A tryptophan sits on a helical stretch of this target, a nucleotidyltransferase domain-containing protein from the Terrabacteria group. With nearby histidine, phenylalanine and leucine side chains, it forms a largely nonpolar patch bordered by charged residues.

The target sequence: MISLIDAKTLNADEIAWLQEVYRTILRHIPHARLILYGSTARGSRTPESDYDLIVLTPQPLPPALRDMVRAEIYDIELTHNLVLSILFLDVAEWERLRCWQHPFWHNVSREGIVIE

The starting binder, an 88-residue minibinder: GKEEAIKVLKEVIEEIEKKIDEAVEKDEDIKEVIEIEVDGVDEKVSGTVEKDGYKAHISVIKNKVLILLYPSKAGRRRRRRRRRRRRR

Computed backbone of the complex, before any changes:
């Protein structure tokens, strides 16, 4: 994975709203991480492509809190005319995928952009 | 060998598709990281499933399978658009 500052596949507008999404997540989930992956991270995005995001949480996320965060992120989607695909994973789930060298973990680790 | 591992993978895919069918019928959003045991194989295989707005990423190693199953944006976006268009 690379940091947002080193990413060359993102324009200034994308960086700005990704940071807005991350700040929204952090207001509700302290120490969460946000990772962009998929076609946009690879630089192979089409106009029809969605932005694929992982929200990595330190603890399992209660459904009520998850739904609240999704609702606030939805407001950002409407404001910027975006479609975001958000996968919530906790650290234990992520670690299990890593220990397995699961193909999903491998692809995200290779192409992912960490938002800060 | 690979032929037996692919057979195991296909059986797992069928079970995941049934699980997706159940979630769609109940109108439930599910996200799961599932580890199951299977008949042992010597090879390592992986596969993906995309069905009805879900994605699954499957890895088979020896006698175990690890599955990441989650709703994809494409399916969720299409369902949301259909509901909004039907409102009067």
């Amino acid at each position: 994975m690379i940091s947002l500052i080193d990413a060359k596949t993102l324009n200034a507008d994308e960086i700005a709203w990704l940071q807005e999404v991350y700040r929204t997540i952090l207001r509700h989930i302290p120490h969460a991480r946000l990772i962009l992956y998929g076609s946009t991270a690879r630089g192979s995005r089409t106009p029809e492509s969605d932005y694929d995001l992982i929200v990595l949480t330190p603890q399992p996320l209660p459904p009520a809190l998850r739904d609240m965060v999704r609702a606030e992120i939805y407001d950002i989607e409407l404001t910027h005319n975006l479609v975001l695909s958000i996968l919530f994973l906790d650290v234990a789930e992520w670690e299990r995928l890593r220990c397995w060298q699961h193909p999903f973990w491998h692809n995200v680790s290779r192409e992912g952009i960490v938002i800060e | 060998g690979k032929e037996e591992a692919i057979k195991v993978l296909k059986e797992v895919i069928e079970e995941i598709e049934k699980k997706i069918d159940e979630a769609v019928e109940k109108d439930e959003d599910i996200k799961e990281v599932i580890e199951i045991e299977v008949d042992g194989v010597d090879e390592k295989v992986s596969g993906t499933v995309e069905k009805d707005g879900y994605k699954a990423h499957i890895s088979v190693i020896k006698n175990k399978v690890l599955i990441l199953l989650y709703p994809s944006k494409a399916g969720r976006r299409r369902r949301r658009r259909r509901r909004r268009r039907r409102r009067r």

The binder lays a sheet against that tryptophan, Trp100, and its target neighbours Leu97, His102 and Phe104, while a binder loop reaches the target strand holding Leu87 and Phe88. All structures and outcomes here are computed rather than measured, so real binding may differ. Each variant is made from the running best and compared with it, and only predicted improvements are carried forward.

## Variant 1: R77L

Binder Arg77, in the second helix, has no lasting contact with the target. What is your call on R77L: keep, cut or indifferent?

Prediction: Indifferent; binding is flat. Leucine makes no steady contact either, so trading charge for a nonpolar side chain probably goes unnoticed by the target.

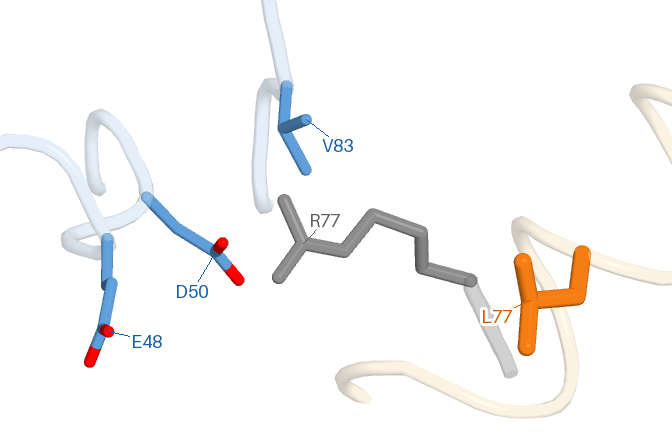
R77L near target Glu48, Asp50 and Val83, with the old side chain gray, the new one orange and target residues blue. Here and below, any dashes link polar atoms that lie close in one sampled model; a bond that most other predictions lack is treated as absent in the text.

## Variant 2: K31N

The binder's loop residue Lys31 rests against target Leu87, hydrogen-bonds to the Phe88 backbone and forms a salt bridge with Glu93. Should you expect K31N to leave binding intact, or change it?

Prediction: Change it, for the worse. Asparagine keeps the backbone bond, touches target Arg66 and Phe88, and hydrogen-bonds to Arg70. The pose shifts, and binder His57 loses its backbone bond to target His102. Short and neutral, asparagine probably cannot replace lysine's reach along Leu87 or its pairing with Glu93.

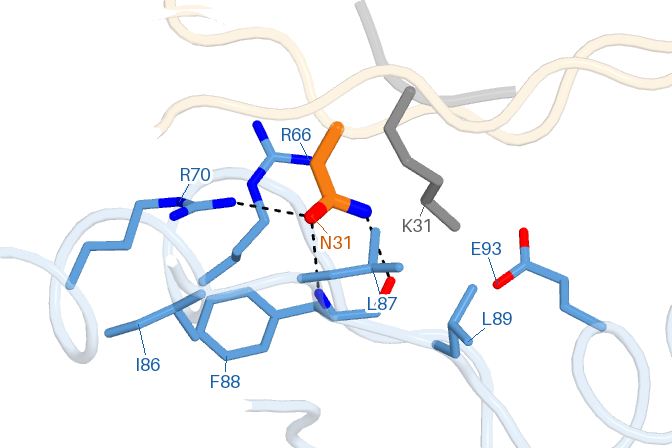
K31N with target Arg66, Arg70, Leu87, Phe88 and Glu93.

## Variant 3: K31D

K31D reverses the charge of the same binder lysine, the partner of target Leu87, Phe88 and Glu93. Would the complex be more or less stable?

Prediction: Much less stable. In a shifted pose, aspartate forms salt bridges with target Arg66 and Arg70 but retains none of lysine's contacts. An acid is probably unwelcome beside Glu93, and salt bridges elsewhere do not appear to compensate.

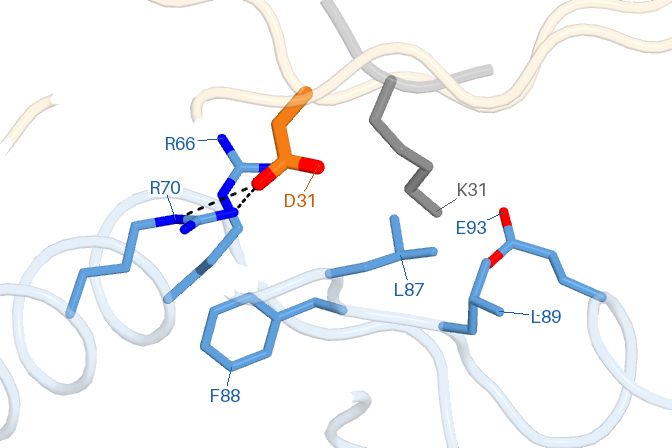
K31D with target Arg66, Arg70, Leu87, Phe88 and Glu93.

## Variant 4: L68Y

Binder Leu68, on the fourth strand, nestles against target Leu97 and Phe104. Does L68Y make this a better binder?

Prediction: No, a far worse one. No reliable bound arrangement emerges, so tyrosine's contacts cannot be described. Its rigid ring and polar hydroxyl may not fit a nonpolar space that accommodates leucine.

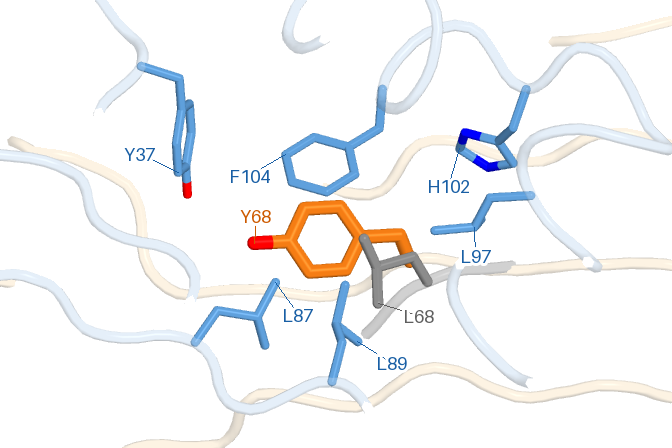
L68Y with target Tyr37, Leu87, Leu97, His102 and Phe104.

## Variant 5: E35F

Binder Glu35, on the first strand, lies against target Trp100. How would you call E35F: keep, cut or indifferent?

Prediction: Cut; binding worsens sharply. Phenylalanine touches target Glu93, Arg96, Leu97 and Trp100, but the binder moves. Its Lys31 loses the bonds to Phe88 and Glu93, and its Val33 leaves Glu93. The ring seems to win local packing by displacing more valuable interactions.

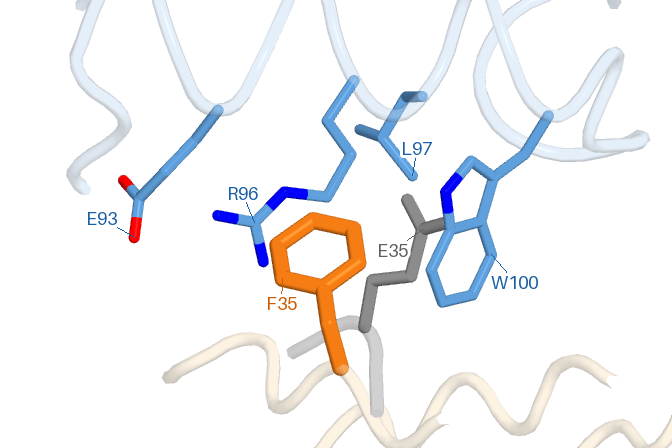
E35F with target Glu93, Arg96, Leu97 and Trp100, the old binder laid onto the new pose.

## Variant 6: H57L

Binder His57, on the third strand, makes a backbone hydrogen bond with target His102 and leans on Phe104. Will H57L leave binding intact, or change it?

Prediction: Change it, greatly for the worse. Leucine preserves both interactions and also presses on His102, yet the pose shifts: binder Ser59, Ile61 and Leu66 lose their contacts with target His102, Trp100 and Arg96, respectively. A flat ring may seat the sheet better than a branched side chain does.

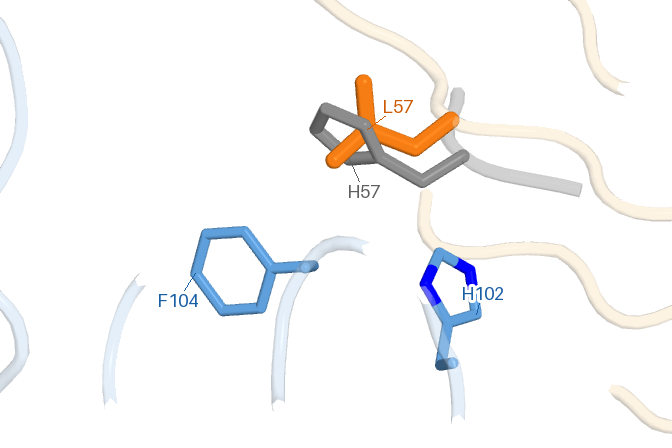
H57L with target His102 and Phe104.

## Variant 7: S59L

Further along that strand, the binder's small Ser59 touches only target His102. With S59L, would the complex be more or less stable?

Prediction: More stable. Leucine spreads across target Trp100, His102 and Pro103. The pose adjusts, parting binder Glu35 from Trp100 and binder Leu66 from Arg96. The larger side chain probably covers surface around His102 and Pro103 that serine leaves open. S59L is carried forward into the running best.

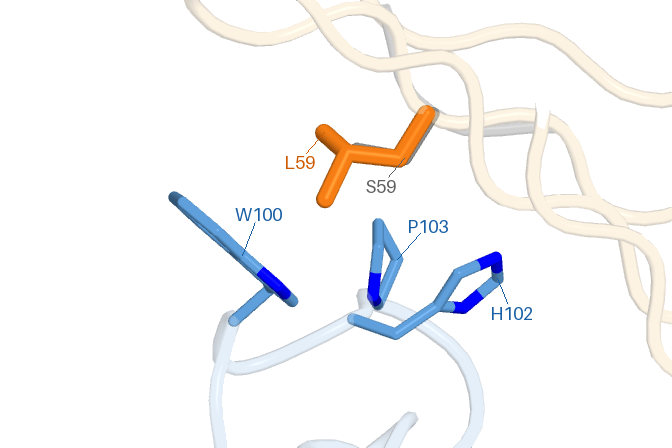
S59L with target Trp100, His102 and Pro103.

## Variant 8: K31N

With Leu59 in place, binder Lys31 still engages target Leu87, Phe88 and Glu93. Does K31N make a better binder in this setting?

Prediction: No, a worse one. Asparagine again contacts target Arg66, Arg70 and Phe88, and as the pose shifts, binder Leu66 comes away from target Leu97 and His102. Giving up the Glu93 salt bridge seems to unsettle the sheet as well as the loop.

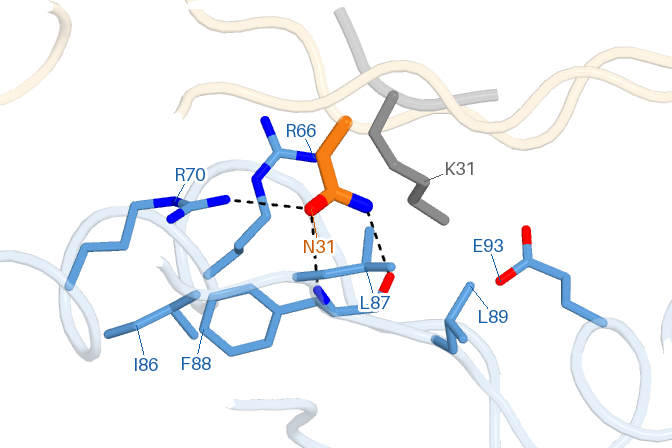
K31N in the Leu59 binder, with target Arg66, Arg70, Leu87, Phe88 and Glu93.

## Variant 9: D29N

The binder's loop residue Asp29 has no consistent partner on the target. Is D29N one to keep, cut or shrug at?

Prediction: Shrug; binding is flat. Asparagine finds no partner either, although binder Leu66 regains contact with target Arg96. The negative charge appears to contribute little here.

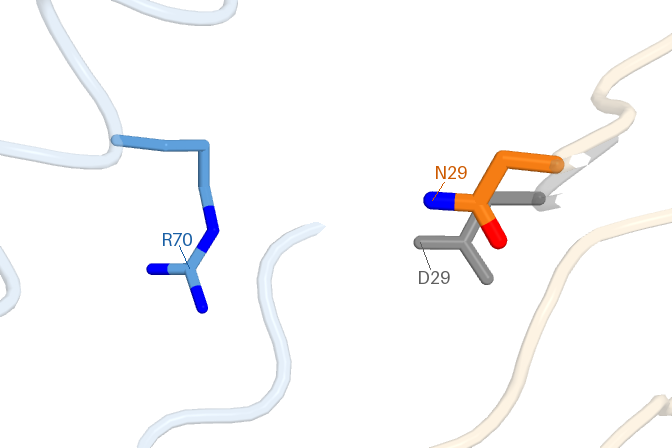
D29N with target Arg70.

## Variant 10: K64R

Binder Lys64, on the fourth strand, lies against target Trp100. Should you expect K64R to preserve binding, or alter it?

Prediction: Preserve it. Arginine also lies against Trp100, while binder Glu35 picks up that tryptophan and binder Leu68 picks up target Leu97. Both side chains are long and positive, and probably suit the aromatic ring equally well.

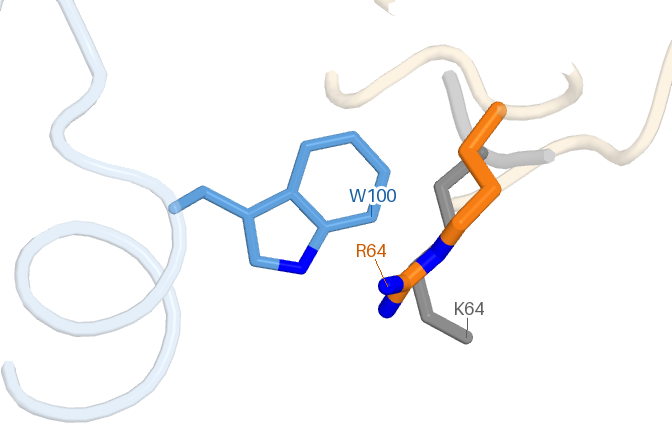
K64R with target Trp100.

## Variant 11: L59Y

Binder Leu59 covers target Trp100, His102 and Pro103. If L59Y went in, would the complex gain or lose stability?

Prediction: It is about equally stable. Tyrosine touches His102 and Pro103 but not Trp100, which binder Glu35 now contacts. What leucine and tyrosine share, and serine lacks, is the bulk to reach Pro103, which may be what matters. Leu59 stays in the running best.

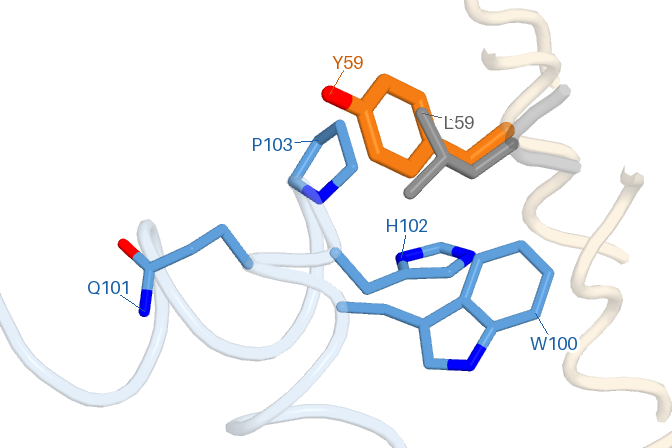
L59Y with target Trp100, Gln101, His102 and Pro103.

## Variant 12: V33A

Binder Val33, on the first strand, sits against target Glu93. Does V33A give a better binder?

Prediction: No, a far worse one. The variant has no dependable placement on the target. Valine's modest contact hardly explains so large an effect. Its branched side chain favors strands and may support the sheet, or fill a space that alanine leaves empty.

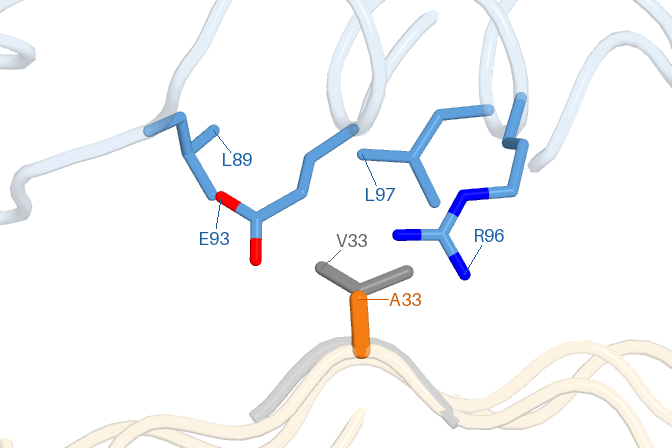
V33A with target Leu89, Glu93, Arg96 and Leu97, the variant laid onto the earlier design's pose.

## Variant 13: K73H

In the running best, Lys73 of the binder's second helix only grazes target Asp50. What is your verdict on K73H: keep, cut or indifferent?

Prediction: Indifferent; binding barely moves. Histidine makes no lasting target contact. A fleeting encounter between opposite charges at the rim is probably worth little, since water competes for both.

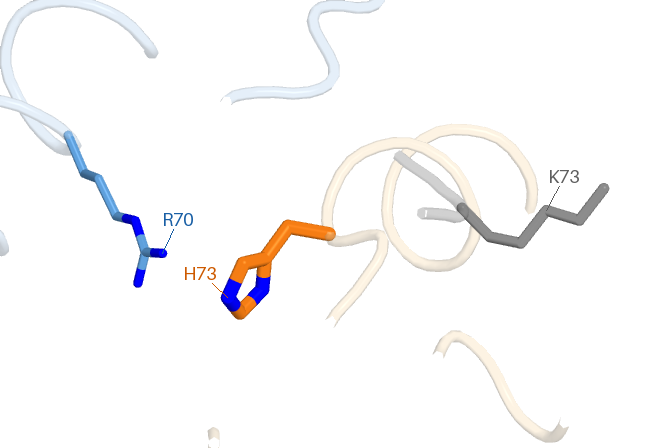
K73H with target Arg70, the old binder laid onto the new pose.

## Variant 14: R85A

Binder Arg85, in the arginine-rich end of the same helix, makes no steady target contact. Will R85A leave binding intact, or change it?

Prediction: Leave it intact. Alanine also stays clear of the target, so this position probably lies too far away for its charge to count.

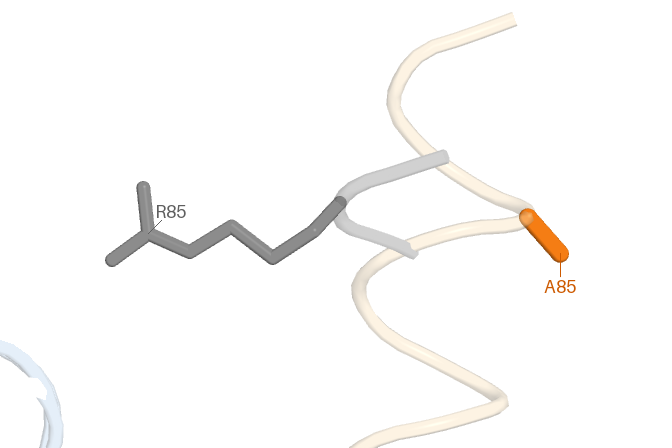
R85A, with the old binder laid onto the new pose and no target residue close enough to draw.

## Variant 15: V65A

Binder Val65, on the fourth strand between Lys64 and Leu66, has no regular contact with the target. Would V65A make the complex more or less stable?

Prediction: More stable. Alanine just brushes target Trp100, and in a shifted pose binder Glu35 meets Trp100 and binder Leu68 meets target Leu97. Those last contacts also appear with K64R, without benefit, so they do not explain the gain. The smaller side chain may let the sheet settle differently. V65A joins S59L in the running best.

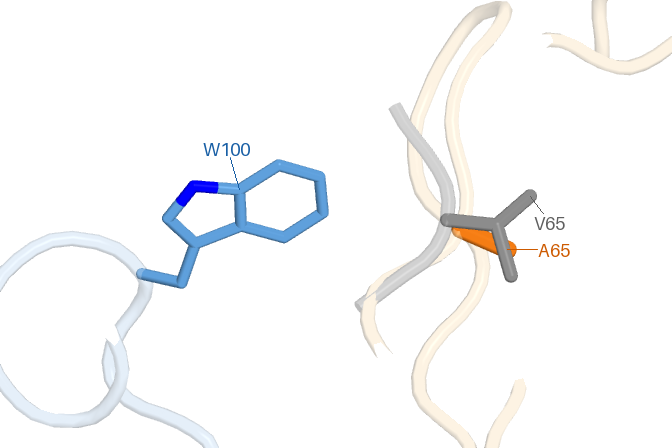
V65A with target Trp100.

## Variant 16: K31N

Alongside Leu59 and Ala65, binder Lys31 retains its hold on target Leu87, Phe88 and Glu93. Does K31N improve this binder?

Prediction: No, it makes a worse one. Asparagine once more turns to target Arg66 and Arg70 while keeping the Phe88 backbone bond, and the shift brings binder Asp29 near the like-charged target Asp67. The repeated result suggests that lysine's length and charge matter across these versions of the sheet.

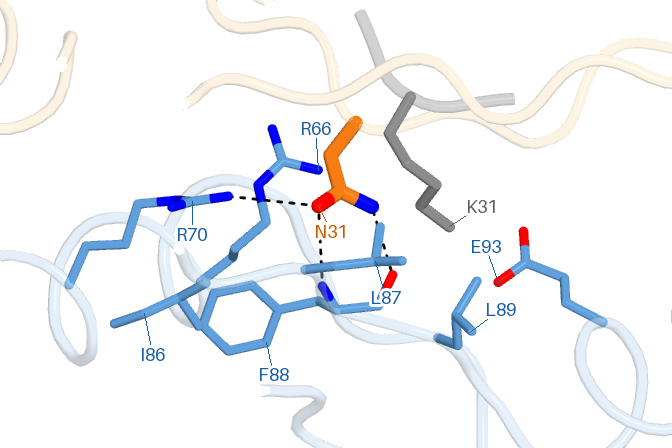
K31N in the Leu59 and Ala65 binder, with target Arg66, Arg70, Leu87, Phe88 and Glu93.

## Variant 17: R83Y

Binder Arg83, in the second helix, has no stable partner on the target. Make your call on R83Y: keep, cut or indifferent?

Prediction: Indifferent; binding is flat. The new tyrosine meets target Tyr74, and binder Arg80 forms a salt bridge with target Glu77. These outlying contacts may be too exposed or mobile to help.

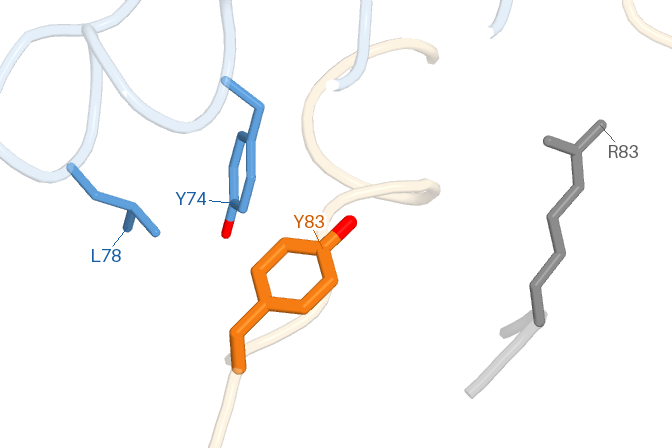
R83Y with target Tyr74 and Leu78, the old binder laid onto the new pose.

## Variant 18: I61K

Binder Ile61, on the third strand, rests on target Trp100. Should you expect I61K to preserve binding, or alter it?

Prediction: Preserve it. Lysine rests on Trp100 too. Its hydrocarbon stem can probably stand in for isoleucine while its charged tip stays in water.

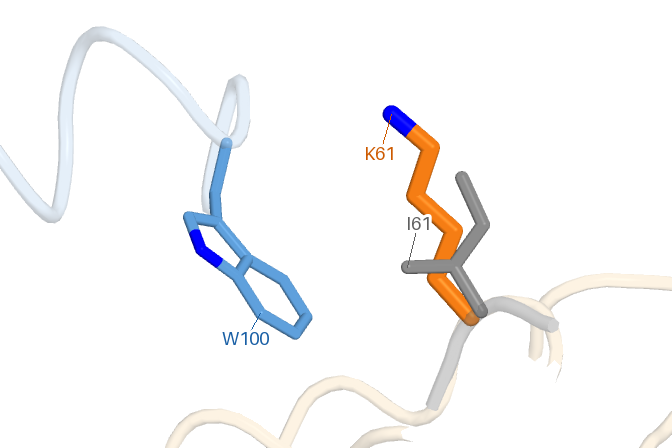
I61K with target Trp100.

## Variant 19: R77A

Binder Arg77 still lacks a steady target contact. If R77A went in, would the complex be more or less stable?

Prediction: About equally stable. The pose shifts, but alanine gains no contact. Like leucine earlier, it suggests that side-chain size and charge matter little here.

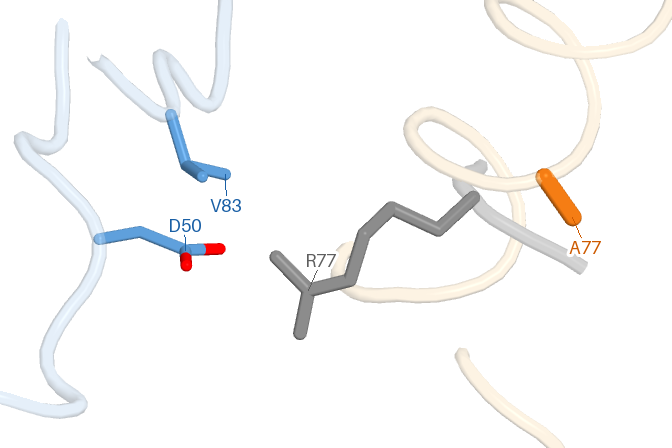
R77A with target Asp50 and Val83.

## What the target wants

The best design overall carries S59L/V65A. It has a confidently modelled interface and is predicted to bind far better than the starting binder.

Its sequence: GKEEAIKVLKEVIEEIEKKIDEAVEKDEDIKEVIEIEVDGVDEKVSGTVEKDGYKAHILVIKNKALILLYPSKAGRRRRRRRRRRRRR

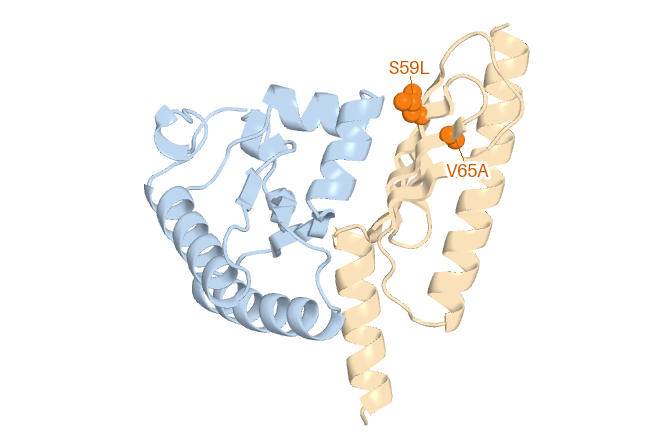
The whole final complex, with the target pale blue, the binder pale orange and the side chains that differ from the start as orange spheres.

The predictions favor a sheet fitted closely to target Leu97, Trp100, His102, Pro103 and Phe104. On the binder, that means histidine at 57, a bulky leucine or tyrosine at 59, small alanine at 65 and leucine at 68. Binder Leu66, never varied, lies at the heart of this patch and hydrogen-bonds through its backbone to target His102. Binder positions 61 and 64 accept long, positive side chains against Trp100.

Beside the patch, the predictions favor binder Lys31, whose stem lies along target Leu87 while it bonds to Phe88 and Glu93, together with binder Val33 and Glu35. The positions tested in the binder's second helix, and its position 29, appear tolerant.

They argue against a short neutral or acidic residue at binder position 31, shrinking 33, putting leucine at 57, or placing a large ring at 35 or 68. Added contacts seem to be a poor trade when they pull the binder away from target Glu93 or loosen the sheet around His102.